The starting design was an antibody Fv modeled against a pentatricopeptide repeat-containing protein from Gossypium.

Target sequence: MTMAFTPEMAINMWNHMVENHVSTLDESANELLIGLCNLGRLVEVKRFVETMLDKRISIYDSTMEKLKNPFYKKGRSFRDKYDSLSREWKAMKMS

Starting design: VH: EVQLVESGGGLVKPGGSLKLSCTASGFTFSSYNMSWVRQTPEKRLEWVAFINKYGDRSYYPDTVKGRFTISRDNAENTLYLQMSSLKSEDTAIYYCAREYDSTFEYWGLGTTLTVSS VL: DIQMTQSPSSLSASLGGRVTITCKASQDTQGLLAWYQHKPGKGPRLLIHYASTLQPGIPSRFSGSGSGRDYSFSISNLEPEDVATYYCLQVYSDPSFGAGTKLELK

Modelled complex:
Amino acid sequence: MTMAFTPEMAINMWNHMVENHVSTLDESANELLIGLCNLGRLVEVKRFVETMLDKRISIYDSTMEKLKNPFYKKGRSFRDKYDSLSREWKAMKMS
Amino acid sequence: EVQLVESGGGLVKPGGSLKLSCTASGFTFSSYNMSWVRQTPEKRLEWVAFINKYGDRSYYPDTVKGRFTISRDNAENTLYLQMSSLKSEDTAIYYCAREYDSTFEYWGLGTTLTVSS
Amino acid sequence: DIQMTQSPSSLSASLGGRVTITCKASQDTQGLLAWYQHKPGKGPRLLIHYASTLQPGIPSRFSGSGSGRDYSFSISNLEPEDVATYYCLQVYSDPSFGAGTKLELK
């Protein structure tokens, strides 16, 4: 039974933790991405991935792979968004 | 000033081929995703091709997939649309469009393709 | 694919008046909705993106609103240069346009 949890509340809490430089939250950030993706909140997933990349918070290979199909099913707009995020993510892994 | 100028339209018989060009100026062409959008004689607007700013990803609706190929030359600030196996329903004014946040922000004046026997 | 149902197909209104055009999407587009003006011999002109954000240089008498599946576009203080065909566009999925609304002045 999910009690009072909303995607907006989780995103706000996570943003607060990132702004206070809590770098030990990689696991919870990746779980939040997958959760938002499962809820169909792809605009928020995109914003959250961008935040994680900007703050250099680790996105797991398995997480990026799980995001691909939901984005690709939405059509051209979200395919392009995923491709751009994936390119940036790969570049940061190799630096 | 952003400018997009399409060319290469004309009259083609069904089954024929034609290549459209769009020359861009007034902005850094290689920084933008680009699309082709057409207006049919019935005044309907239809997206027909997309290419990302790097030129390495392209997408098409099912209506033109396999017949149309979008490409770009970032050194020459030029976008292309190669069309083959043309049908009468491809008759339209073809616009080149610069994208911003998935929206067609700037458009050219269009070039007309007529497919008629 | 998301279908856009645009209403009405044509309008006739007086100078200085106000008109409203609607678009209904077959699915929630999450506000990823734009409005265009199209005049013969020119390329379409982006007026509004993200449902309600006015593009730079567009007069404030143009406005947009809505969310989910239901979107509206209005022009107040109609002027002769507003004679055009207007289109909505969703970009949440593969882009698709409404069928257009032809605006004429009485």

Nothing was measured in a lab: a prediction model supplied the structures, and its assessment of each interface decided the outcomes. Numbering runs sequentially along each chain.

The Fv sat mainly on a charged helical stretch of the target. Target Arg76 formed a salt bridge with heavy-chain Glu99 and lay against heavy-chain Trp47, Phe50 and Tyr59 and light-chain Pro95. Heavy-chain Asn33, Arg57 and Asp56 paired with target Asp80, Asp83 and Arg87, respectively, while light-chain Tyr92 rested on target Lys74 and Phe78.

## Candidate 1

The modeled complex suggested that light-chain P95T tightened binding relative to the starting design. Proline had only rested against target Arg76, whereas threonine hydrogen-bonded to it, plausibly a better match for so polar a residue. Heavy-chain Phe104 also met that arginine, although light-chain Asp94 lost its bond to the arginine's backbone. This candidate became the parent sequence.

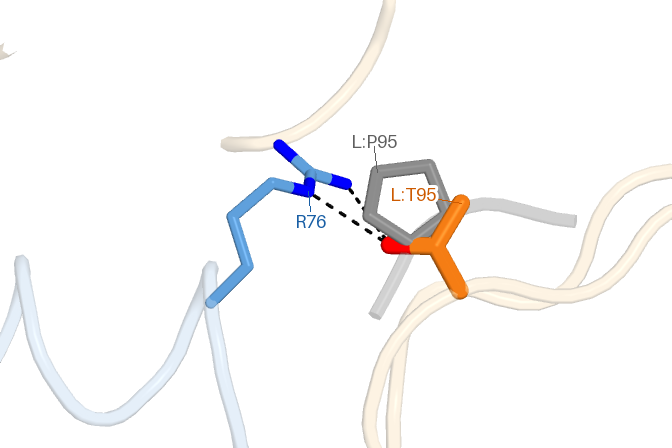
Light-chain P95T beside target Arg76, with the old side chain gray, the new one orange and the target blue. Dashes in these pictures mark polar contacts in a single prediction; the discussion ignores those that don't recur across predictions.

## Candidate 2

Heavy-chain R57F + F104L was predicted to be strongly affinity-lowering. In the parent sequence, heavy-chain Arg57 grazed target Tyr72 and Asp83, and heavy-chain Phe104 lay against target Arg76. The model could not place the variant reliably, so neither edit could be blamed.

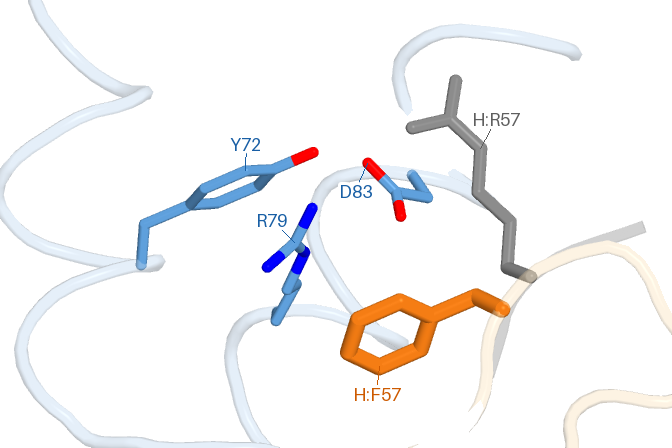
Heavy-chain R57F with target Tyr72, Arg79 and Asp83.

## Candidate 3

Looked at heavy-chain N33L. Predicted call: greatly reduced binding. Asparagine had hydrogen-bonded to target Asp80, which a leucine side chain cannot do. The Fv adopted a different pose, with the leucine against target Arg87, suggesting that the original bond helped set its orientation.

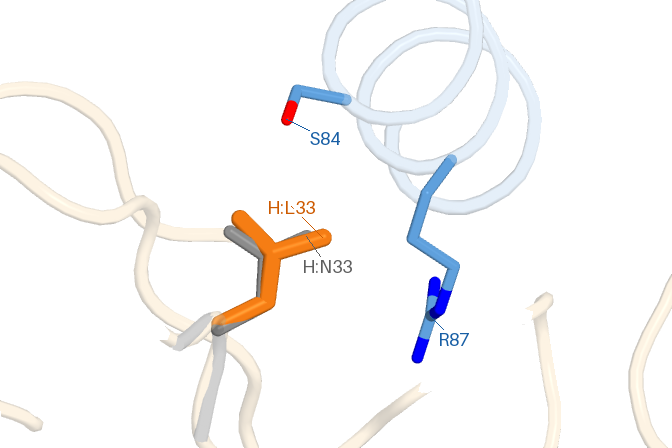
Heavy-chain N33L with target Ser84 and Arg87, the old binder overlaid on the new pose.

## Candidate 4

Heavy-chain R57A + light-chain T95P weakened predicted binding substantially. Alanine gave up the arginine's marginal contacts, and proline traded the hydrogen bond to target Arg76 for simple packing. This undid candidate 1, so the proline probably contributed, though the alanine's share was unknown.

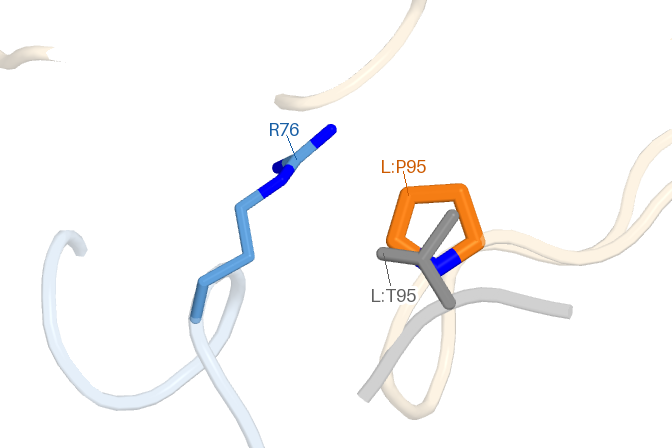
Light-chain T95P beside target Arg76.

## Candidate 5

Quick pass on heavy-chain R57K + light-chain V91F + Y92M: it seemed to help binding in the model. Lysine formed a salt bridge with target Asp83, which arginine had only brushed in the parent sequence. Phenylalanine kept the backbone hydrogen bond to target Ser77 and added packing there. Methionine, flexible and nonpolar, still covered target Lys74 and Phe78 but lost tyrosine's bond to the target Gly40 backbone. Nearby, light-chain Ser93 gained a backbone-to-backbone bond with target Ser77. No single edit could be credited, and all three entered the parent sequence.

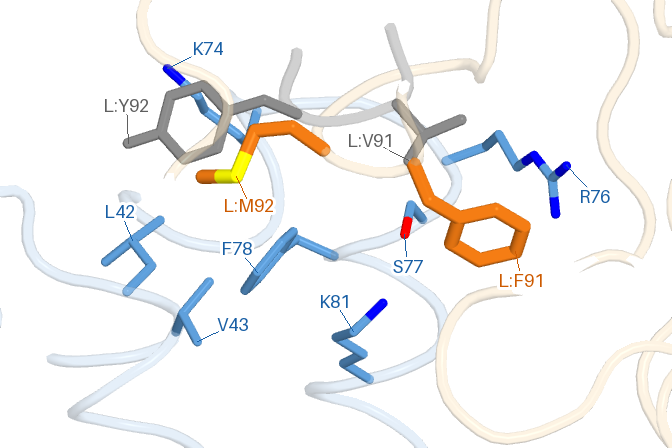
Light-chain V91F + Y92M among target residues including Lys74, Ser77 and Phe78.

## Candidate 6

Modeling suggested that heavy-chain F50P greatly loosened binding versus the parent sequence. The aromatic ring had lain against target Arg76 and Asp80, and no dependable pose emerged without it. Proline may have left a cavity, distorted the backbone, or both.

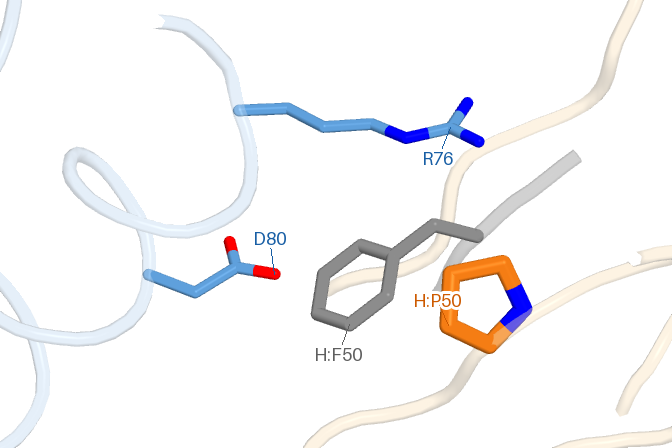
Heavy-chain F50P with target Arg76 and Asp80.

## Candidate 7

Light-chain L32I + F91V was computed to be sharply affinity-lowering. Leucine had contacted target Val43 and Phe78, while isoleucine only skimmed the former. Valine kept the backbone bond to target Ser77 but lost the ring's packing. The salt bridge from heavy-chain Lys57 to target Asp83 also disappeared, as did a bond from light-chain Gln30 to the target Gly40 backbone, so several losses may have added up.

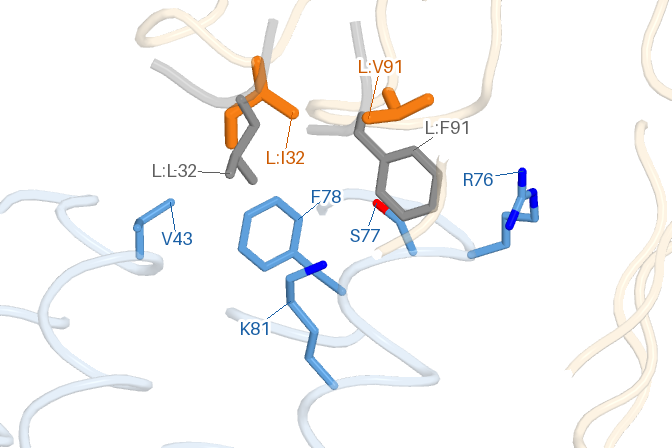
Light-chain L32I + F91V with target residues including Val43, Ser77 and Phe78.

## Candidate 8

Looked at heavy-chain Y59E + light-chain L32A. Predicted call: enhanced binding. Glutamate stayed against target Arg76 and replaced tyrosine's packing on target Arg79 with a salt bridge. Alanine surrendered most of leucine's contact with target Val43 and Phe78. Elsewhere, heavy-chain Asp101 gained a salt bridge to target Lys46 and a backbone hydrogen bond to target Lys81.

Better charge pairing plausibly outweighed both the lost packing and a new, close approach between two positive residues, heavy-chain Lys57 and target Arg79. Neither edit was tested alone, and both were carried forward.

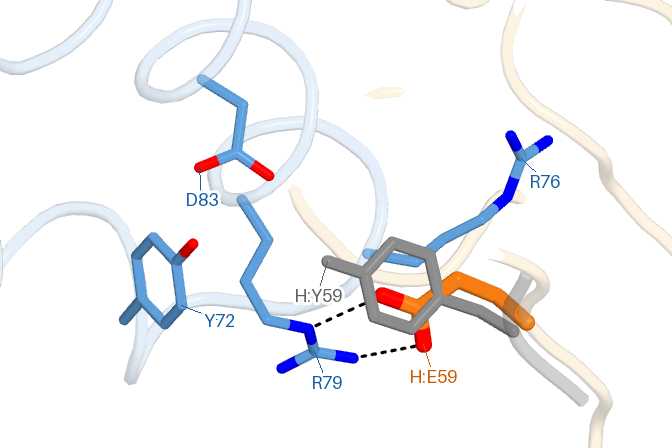
Heavy-chain Y59E with target Tyr72, Arg76, Arg79 and Asp83.

## Candidate 9

Heavy-chain Y54L + F104L + light-chain T95Q weakened modeled binding considerably. Neither leucine held a steady contact, whereas the tyrosine had leaned on target Arg87 and the phenylalanine had grazed target Arg76. Glutamine still hydrogen-bonded to target Arg76 but lacked threonine's packing. Heavy-chain Asp56 also lost its salt bridge to target Arg87, so releasing that arginine was one likely cost.

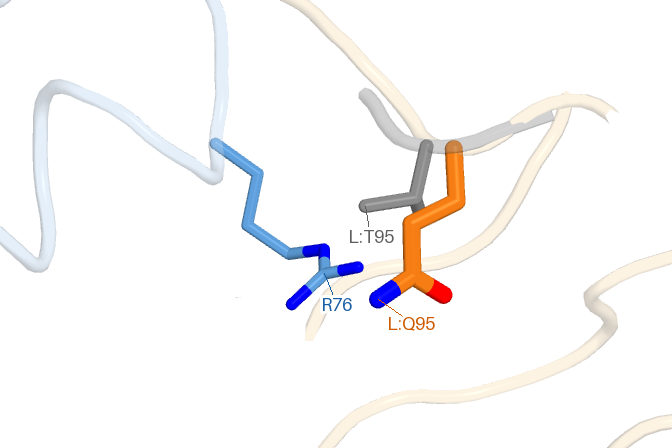
Light-chain T95Q beside target Arg76.

## Candidate 10

Quick pass on heavy-chain N33S + S35R + light-chain S93I: it seemed to hurt predicted binding badly. The original residues had, in order, bonded to target Asp80, brushed target Arg76 and bonded to the target Ser77 backbone. An arginine introduced near target Arg76 could cause crowding and repulsion, but the pose was too uncertain to confirm this.

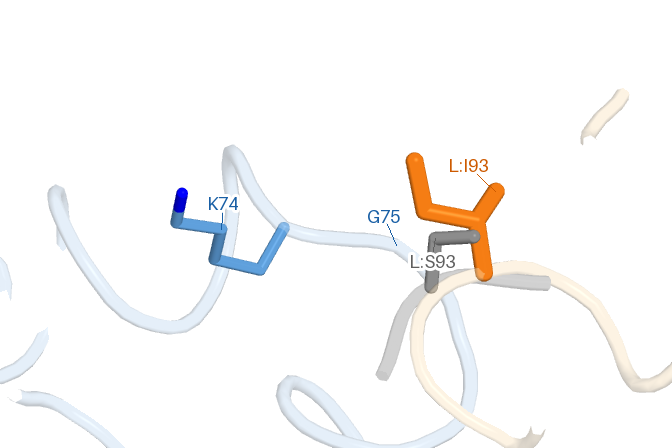
Light-chain S93I with target Lys74 and Gly75.

## Candidate 11

The model suggested that heavy-chain D101W + light-chain Y50F left binding much looser than in the parent sequence. Aspartate had formed salt bridges with target Lys46 and Lys81, and tyrosine had rested on target Val43. No reliable complex resulted. Replacing an acid that paired with lysines by a bulky neutral ring looked the harsher change, though it was not isolated.

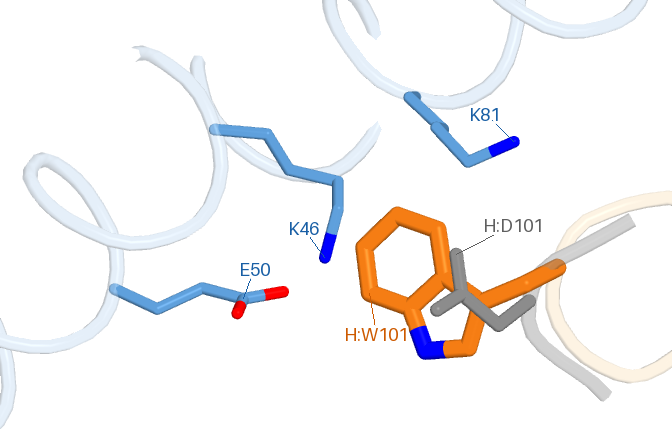
Heavy-chain D101W with target Lys46, Glu50 and Lys81.

## Candidate 12

Light-chain L33V was predicted to be roughly affinity-preserving. Neither side chain made a consistent target contact, which fit a conservative swap having little effect. The parent sequence stayed unchanged.

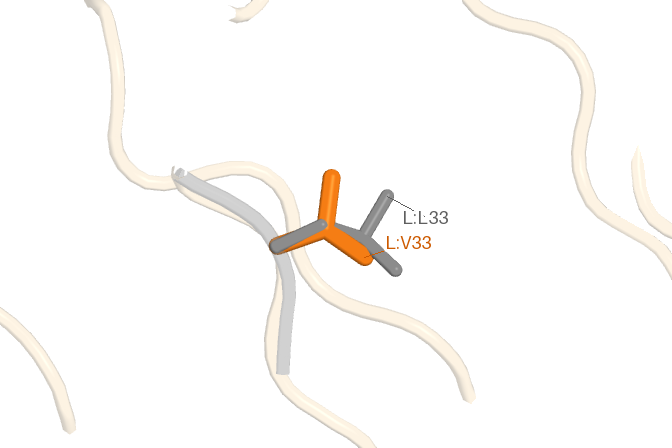
Light-chain L33V, with no target residue close enough to draw.

## Candidate 13

Looked at heavy-chain E59Y + light-chain M92Y + T95P. Predicted call: much reduced binding. These reversions removed the glutamate's salt bridge to target Arg79 and the threonine's hydrogen bond to target Arg76. Heavy-chain Asp101 also lost its bonds to target Lys81 and sat near the like-charged target Glu50. Light-chain Tyr92 added contact with target Val43, apparently too little to offset the polar losses.

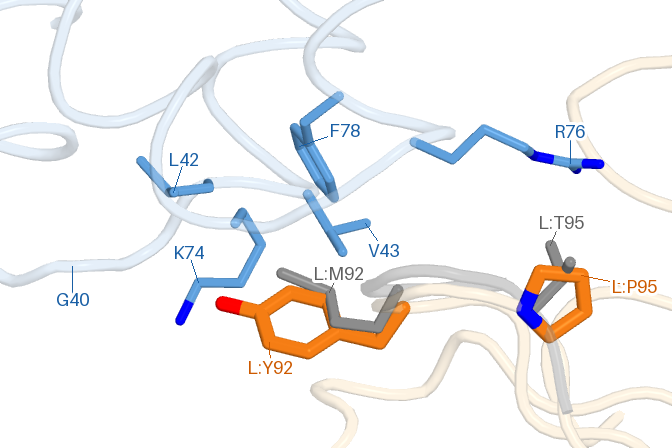
Light-chain M92Y + T95P with target residues including Val43, Lys74, Arg76 and Phe78.

## Candidate 14

Heavy-chain Y54L + D56L + light-chain S93F severely weakened computed binding. The leucines lost both the aromatic packing and the salt bridge at target Arg87. Phenylalanine reached target Lys74, but serine's backbone bond to target Ser77 was gone, as was the salt bridge from light-chain Asp94 to target Arg79. Nonpolar bulk seemed a poor substitute for these specific pairings.

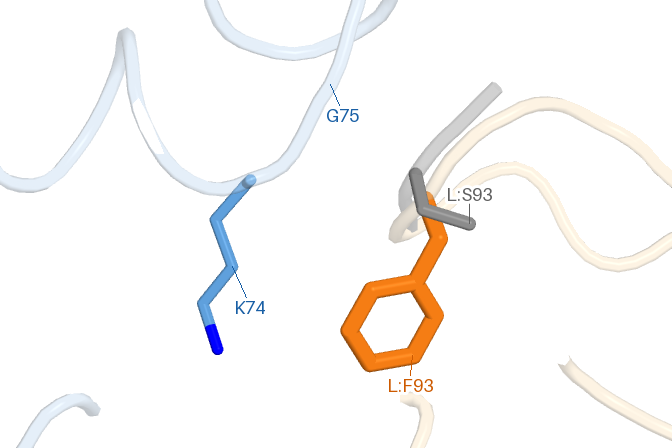
Light-chain S93F with target Lys74 and Gly75.

## Candidate 15

Quick pass on light-chain T29L + S93V + T95S: it seemed to hurt binding greatly in the model. Leucine lost a faint contact with target Val43. Valine met target Lys74 without keeping the backbone bond to target Ser77, perhaps because branching shifted the loop. The new serine still hydrogen-bonded to target Arg76 but, lacking threonine's methyl group, no longer packed against it. These effects could not be separated.

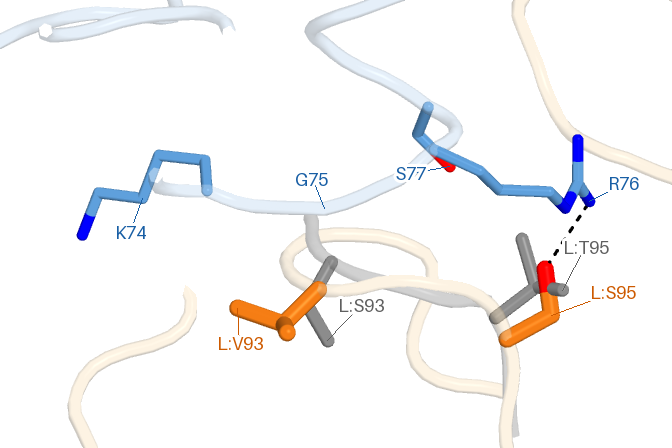
Light-chain S93V + T95S with target Lys74, Gly75, Arg76 and Ser77.

## Candidate 16

The modeled complex suggested that heavy-chain S102Y loosened binding markedly versus the parent sequence. Serine had hydrogen-bonded to target Ser77 and Lys81, while tyrosine merely lay against them. Neighboring heavy-chain Asp101 also lost its backbone bond to target Lys81. The ring probably held its hydroxyl too far out to replace serine's.

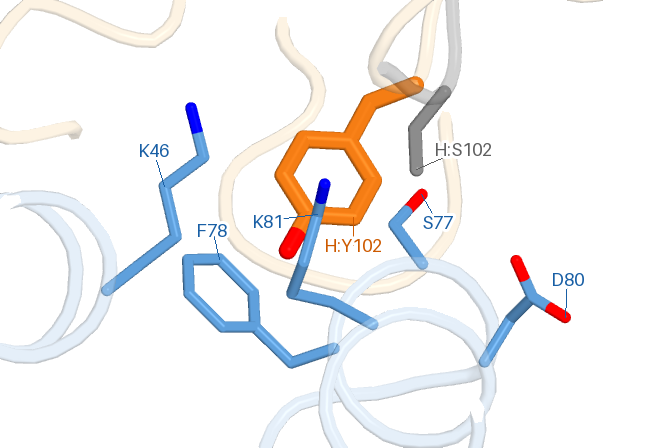
Heavy-chain S102Y with target residues including Lys46, Ser77 and Lys81.

## The resulting design

Candidate 8 was the best overall, with predicted binding far better than the start. It carried heavy-chain R57K + Y59E and light-chain L32A + V91F + Y92M + P95T, and its interface was modeled with confidence.

Final design: VH: EVQLVESGGGLVKPGGSLKLSCTASGFTFSSYNMSWVRQTPEKRLEWVAFINKYGDKSEYPDTVKGRFTISRDNAENTLYLQMSSLKSEDTAIYYCAREYDSTFEYWGLGTTLTVSS VL: DIQMTQSPSSLSASLGGRVTITCKASQDTQGALAWYQHKPGKGPRLLIHYASTLQPGIPSRFSGSGSGRDYSFSISNLEPEDVATYYCLQFMSDTSFGAGTKLELK

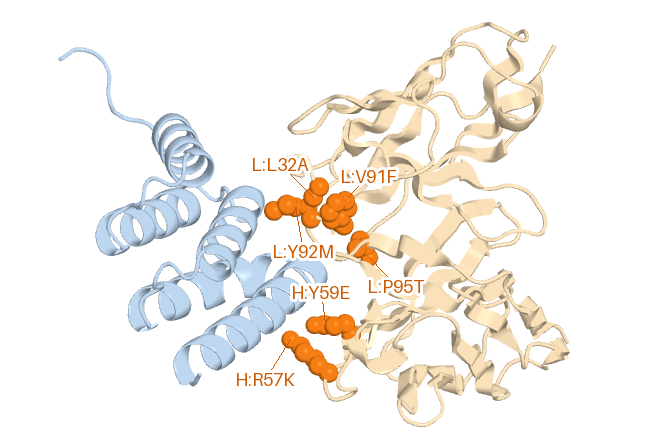
The final complex, with the target pale blue, the binder pale orange and side chains differing from the start as orange spheres.

The predictions favored enclosing target Arg76 with both aromatic and polar groups: heavy-chain Trp47, Phe50 and Glu99, and light-chain Thr95. Threonine beat proline there in a direct comparison. Glutamine and serine kept a hydrogen bond without the packing, but appeared only in combinations that fared poorly.

Around that center, the favored design matched charges. Heavy-chain Asp56 faced target Arg87, supported by heavy-chain Tyr54. Heavy-chain Glu59 and light-chain Asp94 faced target Arg79, heavy-chain Asp101 faced target Lys46 and Lys81, and heavy-chain Lys57 faced target Asp83. Light-chain Met92 covered target Lys74 and Phe78, while light-chain Phe91 and Ser93 held target Ser77 through their backbones. Support for these choices came from contacts and combined edits.

The clearest things to avoid came from single edits: replacing polar heavy-chain Asn33 with leucine, aromatic heavy-chain Phe50 with proline, or small heavy-chain Ser102 with tyrosine. More tentatively, the predictions favored keeping light-chain Ser93 small and never trading the interface acids for hydrophobic bulk.